Target, a bacterial polymerase nucleotidyl transferase domain-containing protein: MGIKSREEILEFLKEHKAELGAQFGVTRLGLAGSYARDEADPGSDIDIIVSLQSDNTFRSFFGLLHFLQDNLHHRIDLATEESLKPLVRQAIQRDIRYV

Starting binder, a nanobody (VHH): QVQLQESGGGLVQAGGSLRLSCAASGYTEYISFMGWYRQAPGKEREFVAAISRNGYTFYADSVKGRFTISRDNAKNTVYLQMNSLKPEDTAVYYCAADVFYSDTQYFYWGQGTQVTVSS

This is the structural model for those sequences.
């Protein structure tokens, strides 16, 4: 299977956002990093940024990670917006694509 | 294809501290997170703490503020520093690893280490 395009990933995230909200507490969902810049190679992780509202953050975070990896068939680098260091947050804001 | 070896359990008085270690070997570069679960006699195994590949930490409400999870990537080892221990912390503590390799999820358990907190 070839490398997934930025547009394929964004379409997947948009299509599933409501389900991810209901199942994992996702309130914001975006693509970042090399895939968002359309610069990824096959070895690149897909960088996903989320905001979660959940009473069990471990289950929600890792359940979401598993869901994304199972459906996108690729290693996911999952981070919450609040966990980003200031310099990283600023760099990601230039490239991030929310759905 | 990941092996987990726990150490550091033992007997300690309430209010005391212990540090658990879990060394991973095998396909360690594919670990998504490592963590700790515990099981007291007659109870279900419950989540304690985890650390993701990117360094994000998670804690059960019952241990927040008392336990700290950390990682030494050079040694593929995760630590659980347990402070202010209570008798209800008595359990077998299991190291766990979540692995994503070749488009498949795998979950591995260690053998467990006993922690006993006397009052």

The site had a helical part and an adjoining stretch of strands and loops. The target's helices presented a hydrophobic patch of Phe58, Phe61, Phe62 and Leu65, followed by the polar His66, Gln69 and Asp70. Its strands and loops supplied the acidic Asp45, Asp47 and Asp77, along with His73, His74, Arg75 and the segment from Leu78 to Ser83.

The starting binder met the hydrophobic patch with CDR1, CDR2 and framework residue Phe47. Its CDR2 also reached the acidic residues, while CDR3 lay along the polar end of the helix and the following loop. Numbering is sequential along each chain and follows no antibody scheme, and both chains had a Phe58. All structures and binding outcomes here were computer predictions, not measurements.

Trial 1 made the change Tyr56Ser in CDR2 of the starting design, which served as the first reference, meaning the best design so far. The tyrosine had rested against target Phe61, Ala79 and Ser83. The predicted verdict was improved binding. Ser56 formed a hydrogen bond to target Ser83, and binder Ser52, Asn54 and Asp98 gained contact with target Phe61, Ala79 and Phe62, respectively, although binder Phe58 lost touch with target Phe62. Removing the bulky ring probably let the loop settle closer. This variant became the reference.

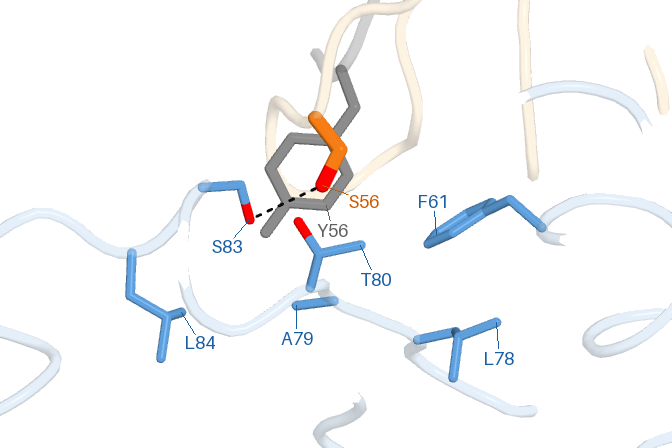
Tyr56Ser near target Phe61, Ala79 and Ser83, with the old side chain in gray, the new one in orange and target residues in blue. Each close-up shows one of several predicted models, with close polar atoms joined by dashes; a bond that most other predictions lack is treated as absent in the text.

Trial 2 introduced Asp103Ile in CDR3, where the aspartate had lain against target His73 and hydrogen-bonded to it. In simulations, the variant was predicted to bind far less favorably than the reference. No reliable pose emerged, so new contacts could not be read. An isoleucine side chain cannot form hydrogen bonds, and it probably suited this polar spot poorly.

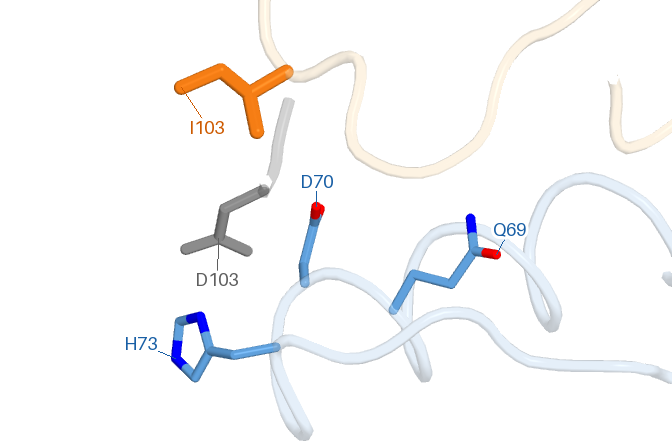
Asp103Ile, overlaid on the reference pose, with target Gln69, Asp70 and His73.

Trial 3 tested Arg53Tyr in CDR2. The arginine had formed a salt bridge with target Asp45 while sitting near the like-charged target Arg75. With this change, recognition of the target was expected to deteriorate sharply. The binder could not be placed with confidence. Losing the salt bridge seemed to cost more than any relief from repulsion could repay.

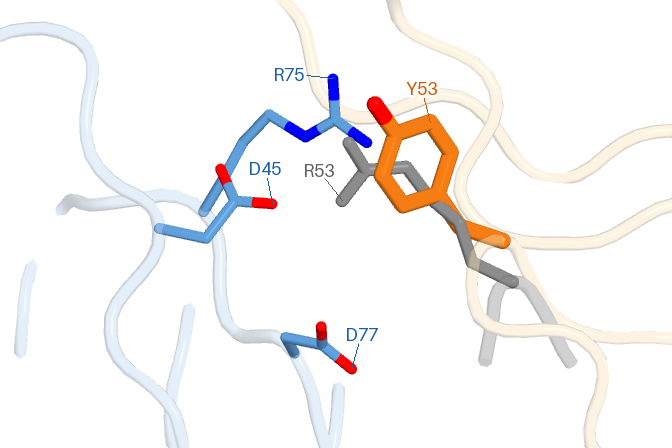
Arg53Tyr beside target Asp45, Arg75 and Asp77.

Trial 4 made Ser52Trp, at a CDR2 residue that had touched target Phe61. The computed verdict was much worse binding, and the complex had no dependable arrangement. Although an aromatic ring suits a phenylalanine patch chemically, there was probably no room for tryptophan where serine already reached the surface.

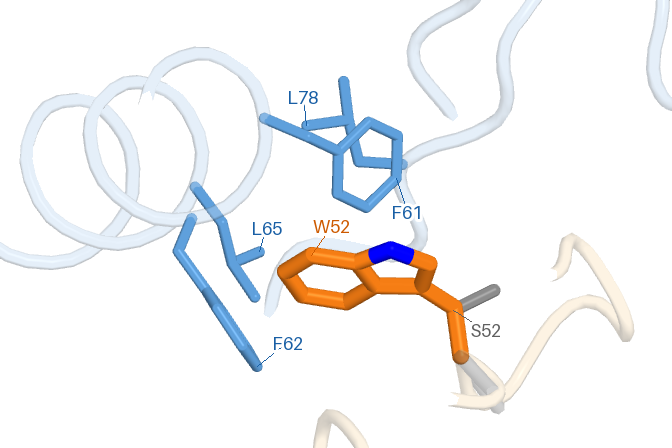
Ser52Trp, overlaid on the reference pose, with target Phe61, Phe62, Leu65 and Leu78.

Trial 5 replaced the binder's salt-bridge partner for target Asp45 with glycine, Arg53Gly. The modelled variant bound far more weakly than the reference. It adopted a different pose, in which Gly53 made no lasting contact with the target. The missing charge, perhaps compounded by a more flexible backbone, may have left CDR2 without an anchor.

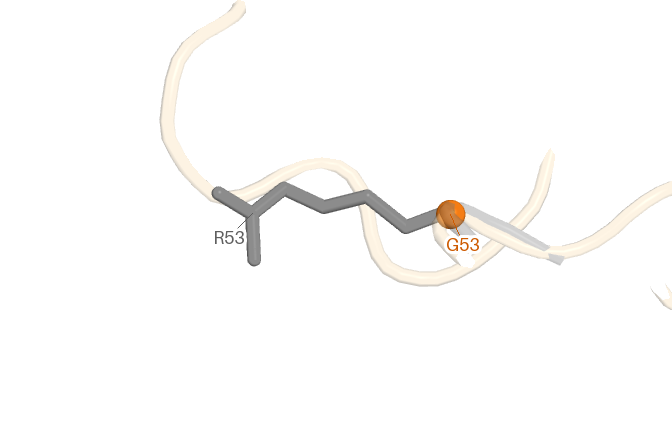
Arg53Gly, with the earlier binder overlaid on the new pose and no target residue near enough to draw.

Trial 6 combined Phe33His in CDR1 with Phe58Met in CDR2. Binder Phe33 had contacted target Phe61, Phe62 and Leu65, and binder Phe58 had lain against target Thr57, Phe58 and Phe61. Recognition was predicted to fall steeply, and no trustworthy pose was found. A polar histidine in the hydrophobic patch and the loss of a flat ring at position 58 were both plausible causes, but their effects could not be separated.

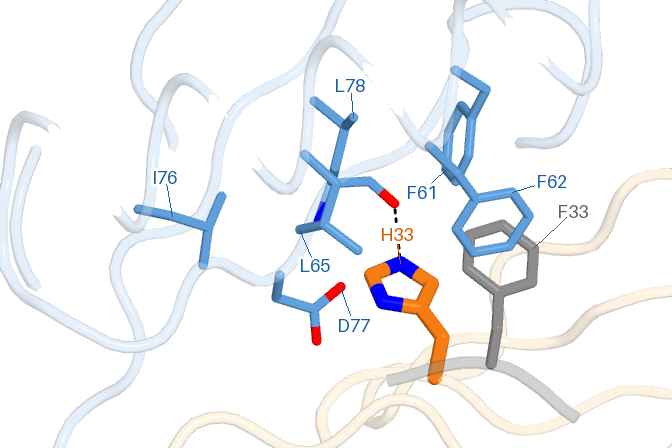
Phe33His among target Phe61, Phe62, Leu65 and Leu78.

Trial 7 paired Tyr30Arg in CDR1 with Asn54Asp in CDR2. The tyrosine had only grazed target Arg75. The asparagine had hydrogen-bonded to target Asp77 and the backbone of Leu78, and had touched Ala79. The verdict on predicted binding was a large loss, with no settled pose to inspect. Each change could have brought like charges together, binder Arg30 near target Arg75 and binder Asp54 near target Asp77, so either or both may have been responsible.

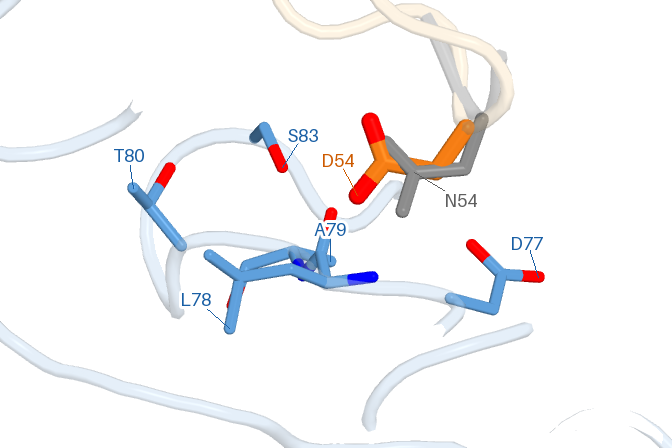
Asn54Asp, overlaid on the reference pose, with target Asp77, Leu78 and Ala79.

Trial 8 made Phe33Val alone, replacing the ring that had met target Phe61, Phe62 and Leu65. This variant was computed to bind much less favorably than the reference and could not be positioned reliably. Valine kept the position hydrophobic, but its short, beta-branched side chain probably failed to reach across the patch.

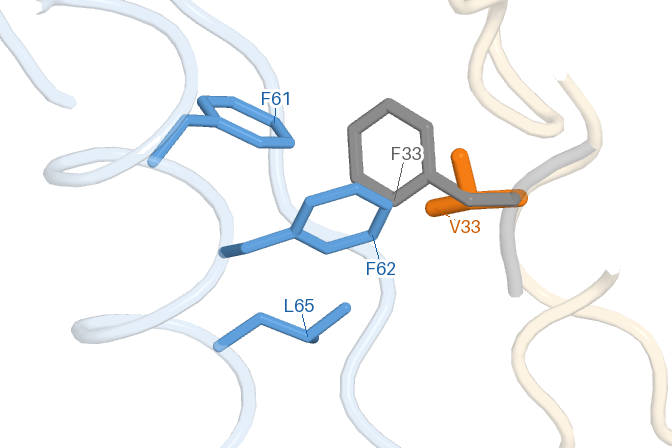
Phe33Val, overlaid on the reference pose, with target Phe61, Phe62 and Leu65.

Trial 9 joined Phe33Ile, at the same hydrophobic contact, with Phe100Ala in CDR3, where the ring had rested on target Gln69, His74 and Arg75. With both changes, recognition was expected to deteriorate greatly. No credible complex resulted. Alanine would have removed most of the packing at position 100, and isoleucine's branch near the backbone may have fitted poorly at 33, but neither change was tested alone.

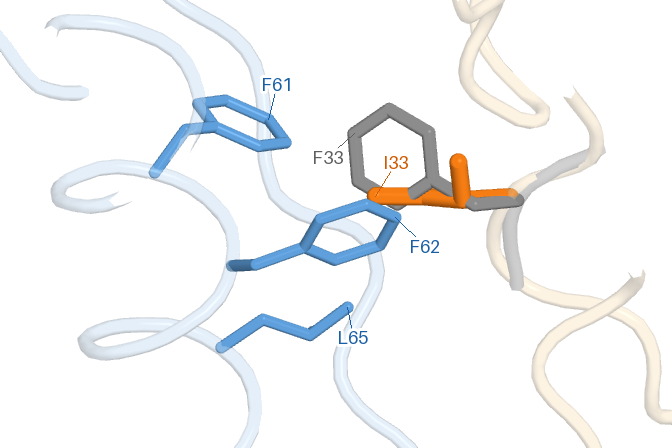
Phe33Ile, overlaid on the reference pose, with target Phe61, Phe62 and Leu65.

Trial 10 combined Asn54Arg in CDR2 with Gln105His in CDR3. The asparagine had engaged target Asp77, Leu78 and Ala79, while the glutamine had touched target His66 and hydrogen-bonded to Gln69. The computed verdict was better binding. Arg54 formed a salt bridge with target Asp47 and lay against Asp77. His105 contacted target His66 and Gln69 and hydrogen-bonded to Asp70, and binder Arg53 gained a salt bridge with target Asp77. Extra positive charge plausibly suited the acidic cluster, though the gain could be credited only to the pair. Both changes joined Ser56 in the new reference.

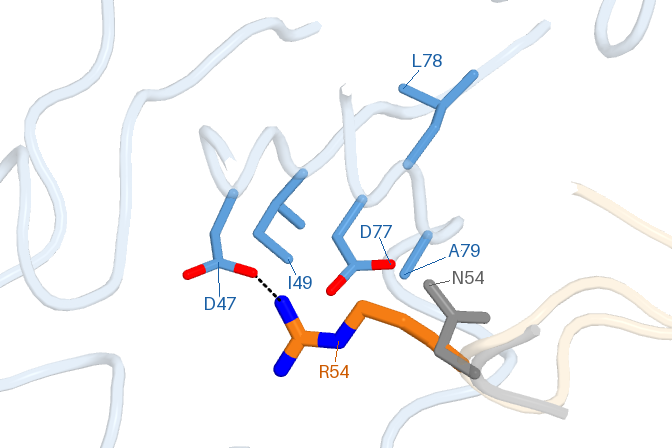
Asn54Arg near target Asp47, Asp77 and Ala79.

Trial 11 tested His105Pro, replacing the histidine that had met target His66, Gln69 and Asp70. The variant was modelled as binding far less well than the reference. Proline retained only the contact with target His66, and a new hydrogen bond from binder Ser56 to target Thr80 did not compensate. The lost polar contacts were a likely cause, and proline may also have strained the CDR3 backbone.

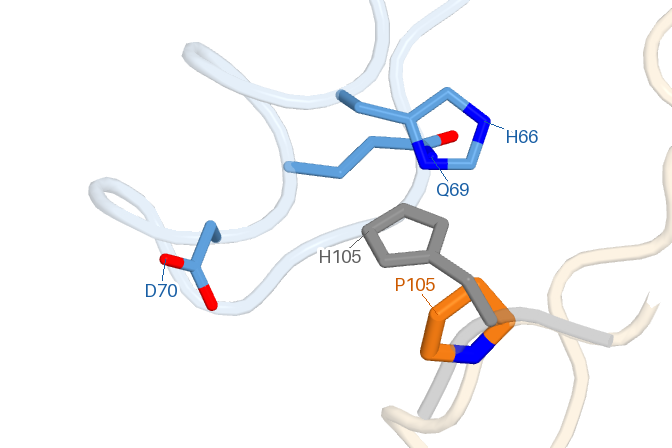
His105Pro beside target His66, Gln69 and Asp70.

Trial 12 introduced Ser32Ile in CDR1, where the serine had made only glancing contact with target Leu65 and Gln69. Recognition was predicted to suffer badly, and the pose became uncertain. Such light contacts did not explain so large a loss, although isoleucine may have crowded the interface or disturbed the loop.

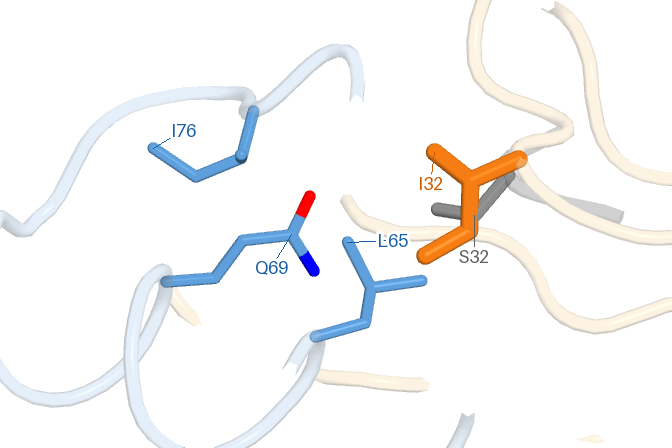
Ser32Ile, overlaid on the reference pose, with target Leu65, Gln69 and Ile76.

Trial 13 paired Glu29Gln in CDR1 with Asp103Gln in CDR3. Glu29 had hydrogen-bonded through its backbone to target Arg75, and Asp103 had touched and hydrogen-bonded to target His73. The predicted verdict was worse binding. Gln29 kept the backbone bond, but Gln103 only brushed target His73, and binder Arg53 lost its salt bridge with target Asp77. Together with trial 2, this pointed toward position 103, though a contribution from neutralizing Glu29 could not be excluded.

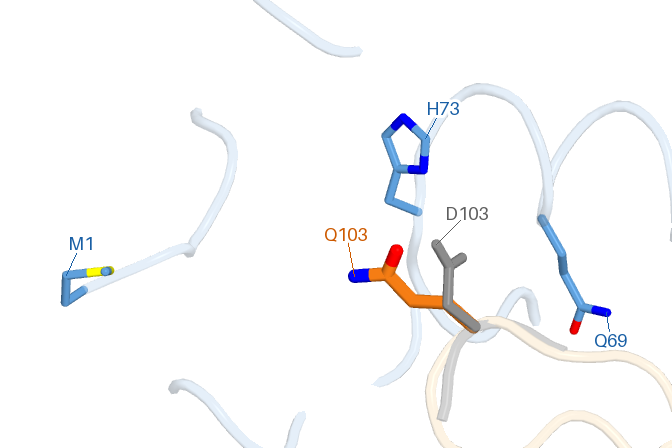
Asp103Gln with target Met1, Gln69 and His73.

Trial 14 made Arg53Ser. In this reference, the arginine had bridged to target Asp45 and Asp77 while remaining close to Arg75. The variant was predicted to bind less favorably than the reference. Serine scarcely reached target Asp77, again suggesting that the salt bridges mattered. The loss was milder than with tyrosine or glycine, perhaps because binder Arg54 now supplied a nearby positive charge, but the different references made that comparison uncertain.

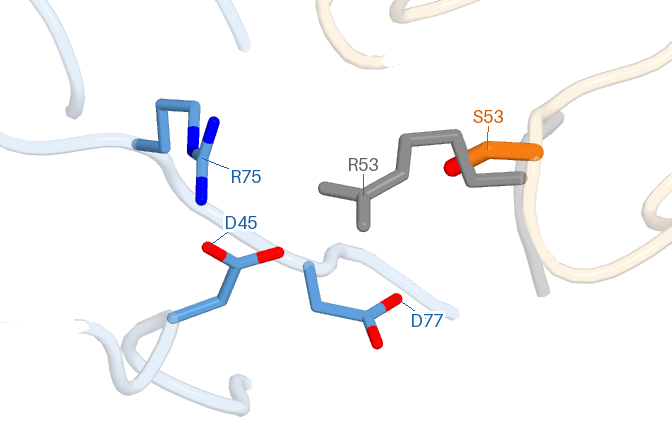
Arg53Ser beside target Asp45, Arg75 and Asp77.

Trial 15 tested Phe58Trp in the binder, whose phenylalanine had sat against target Thr57, Phe58 and Phe61. With this change, recognition was expected to decline severely. There was no reliable pose from which to read contacts. Aromatic character alone was apparently insufficient, and the larger double ring may not have fitted the space.

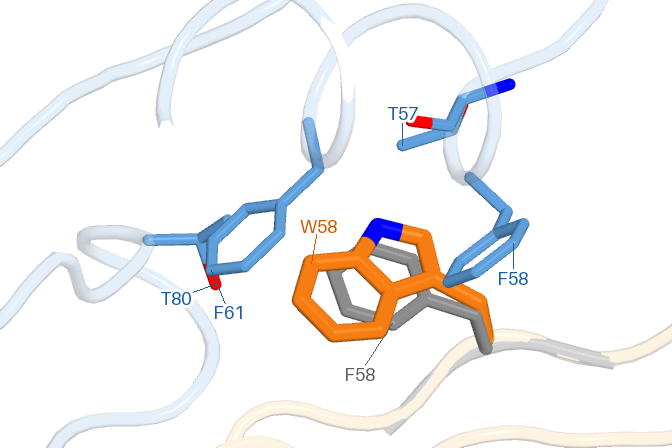
Binder Phe58Trp, overlaid on the reference pose, with target Thr57, Phe58, Phe61 and Thr80.

Trial 16 made Phe100Tyr, at the CDR3 ring that had rested on target Gln69, His74 and Arg75. The computed verdict was that binding held about steady. Tyrosine touched the same residues, suggesting that the ring did the work and the hydroxyl added little. The reference kept Phe100.

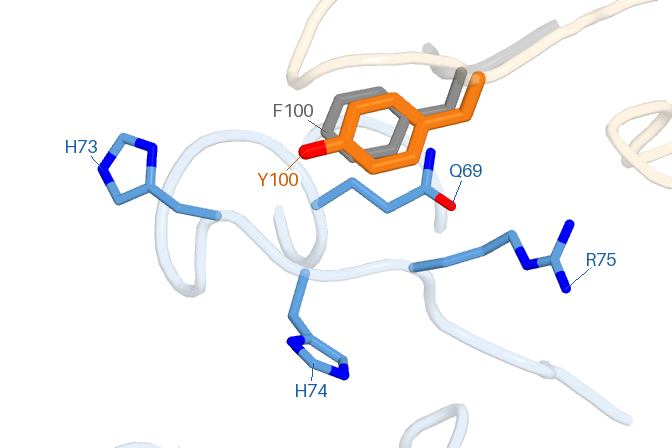
Phe100Tyr near target Gln69, His73, His74 and Arg75.

Trial 17 introduced Phe33Leu. In the current reference, this CDR1 phenylalanine had contacted target Phe58 and Phe62. The modelled variant bound more favorably than the reference. Leu33 spanned target Phe58, Phe61, Phe62 and Leu65. Leucine reaches farther than valine, branches farther out than isoleucine and lacks histidine's polarity, and it probably nestled among the target's rings more easily than a rigid phenyl group. The change was carried into the reference.

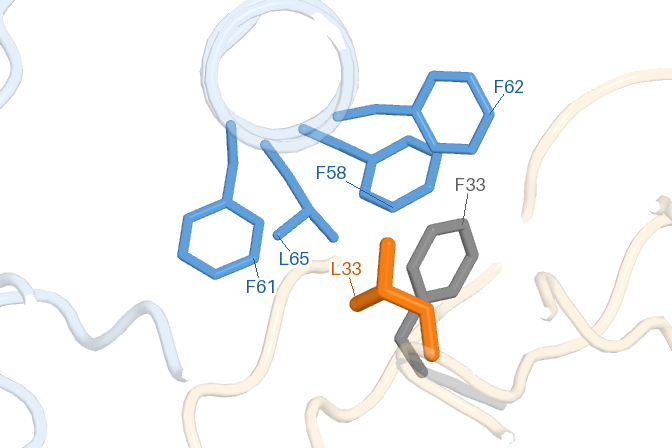
Phe33Leu among target Phe58, Phe61, Phe62 and Leu65.

Trial 18 tested Asp98His in CDR3. The aspartate had touched target Phe62 and His66 and hydrogen-bonded to the latter. Recognition was predicted to deteriorate sharply. His98 kept only the contact with target Phe62, and binder Leu33 lost touch with target Leu65. A compact carboxylate probably partnered target His66 better than the bulkier imidazole, which may also have disturbed neighboring packing.

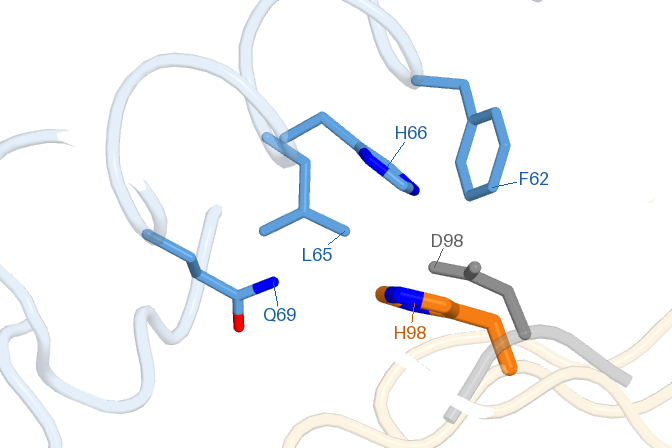
Asp98His with target Phe62, Leu65, His66 and Gln69.

Trial 19 made Arg54Tyr. The arginine had formed salt bridges with target Asp47 and Asp77 and had lain against Asp77 and Ala79. The predicted verdict was far worse binding, and the binder found no dependable position. Tyrosine could not replace the charge, and since the neutral asparagine had been tolerated here, the ring's bulk may have added to the loss.

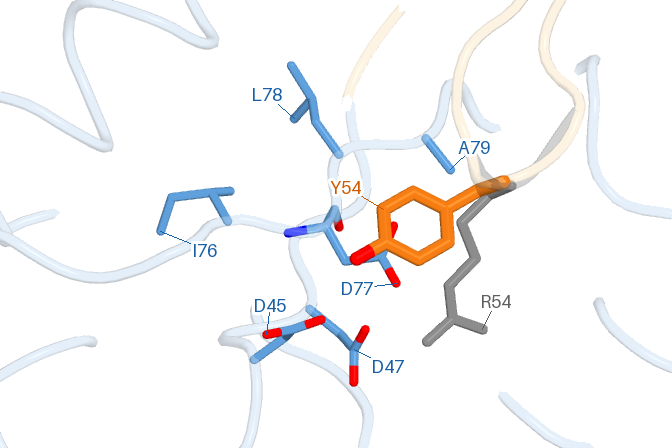
Arg54Tyr, overlaid on the reference pose, with target Asp45, Asp47, Asp77 and Ala79.

The best design overall was the variant from trial 17, carrying Phe33Leu, Asn54Arg, Tyr56Ser and Gln105His. It was predicted to bind far better than the starting design, and its interface was modelled with confidence.

Its sequence: QVQLQESGGGLVQAGGSLRLSCAASGYTEYISLMGWYRQAPGKEREFVAAISRRGSTFYADSVKGRFTISRDNAKNTVYLQMNSLKPEDTAVYYCAADVFYSDTHYFYWGQGTQVTVSS

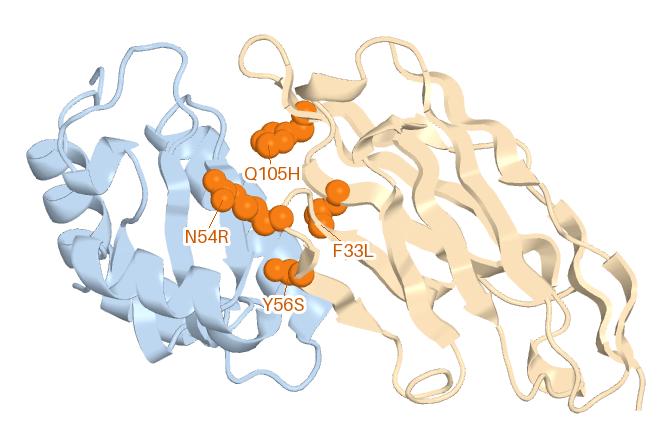
The whole final complex, with the target in pale blue, the binder in pale orange and the side chains that differ from the start as orange spheres.

Against the target's hydrophobic patch, the predictions favored closely fitted nonpolar side chains: leucine at binder position 33 and phenylalanine at 58, supported by binder Phe47 and Ala50, which were never varied. Small residues were preferred nearby, with serine ranking above a bulkier alternative at each of positions 32, 52 and 56. Against target Asp45, Asp47 and Asp77, the predictions favored arginines at binder positions 53 and 54. In CDR3 they favored aspartates at 98 and 103, hydrogen-bonding to target His66 and His73, and either phenylalanine or tyrosine at 100. Histidine at 105 reached target Asp70, although its advantage over glutamine was never separated from that of Arg54.

The predictions argued against added bulk at binder positions 32, 52 and 58, a short valine at 33, removal of either arginine, and proline at 105. They also disfavored replacements at 98 or 103 that gave up the hydrogen bonds to the target's histidines. The preferred binder had a snug hydrophobic center, with positive charge facing the target's aspartates and short acidic side chains facing its histidines.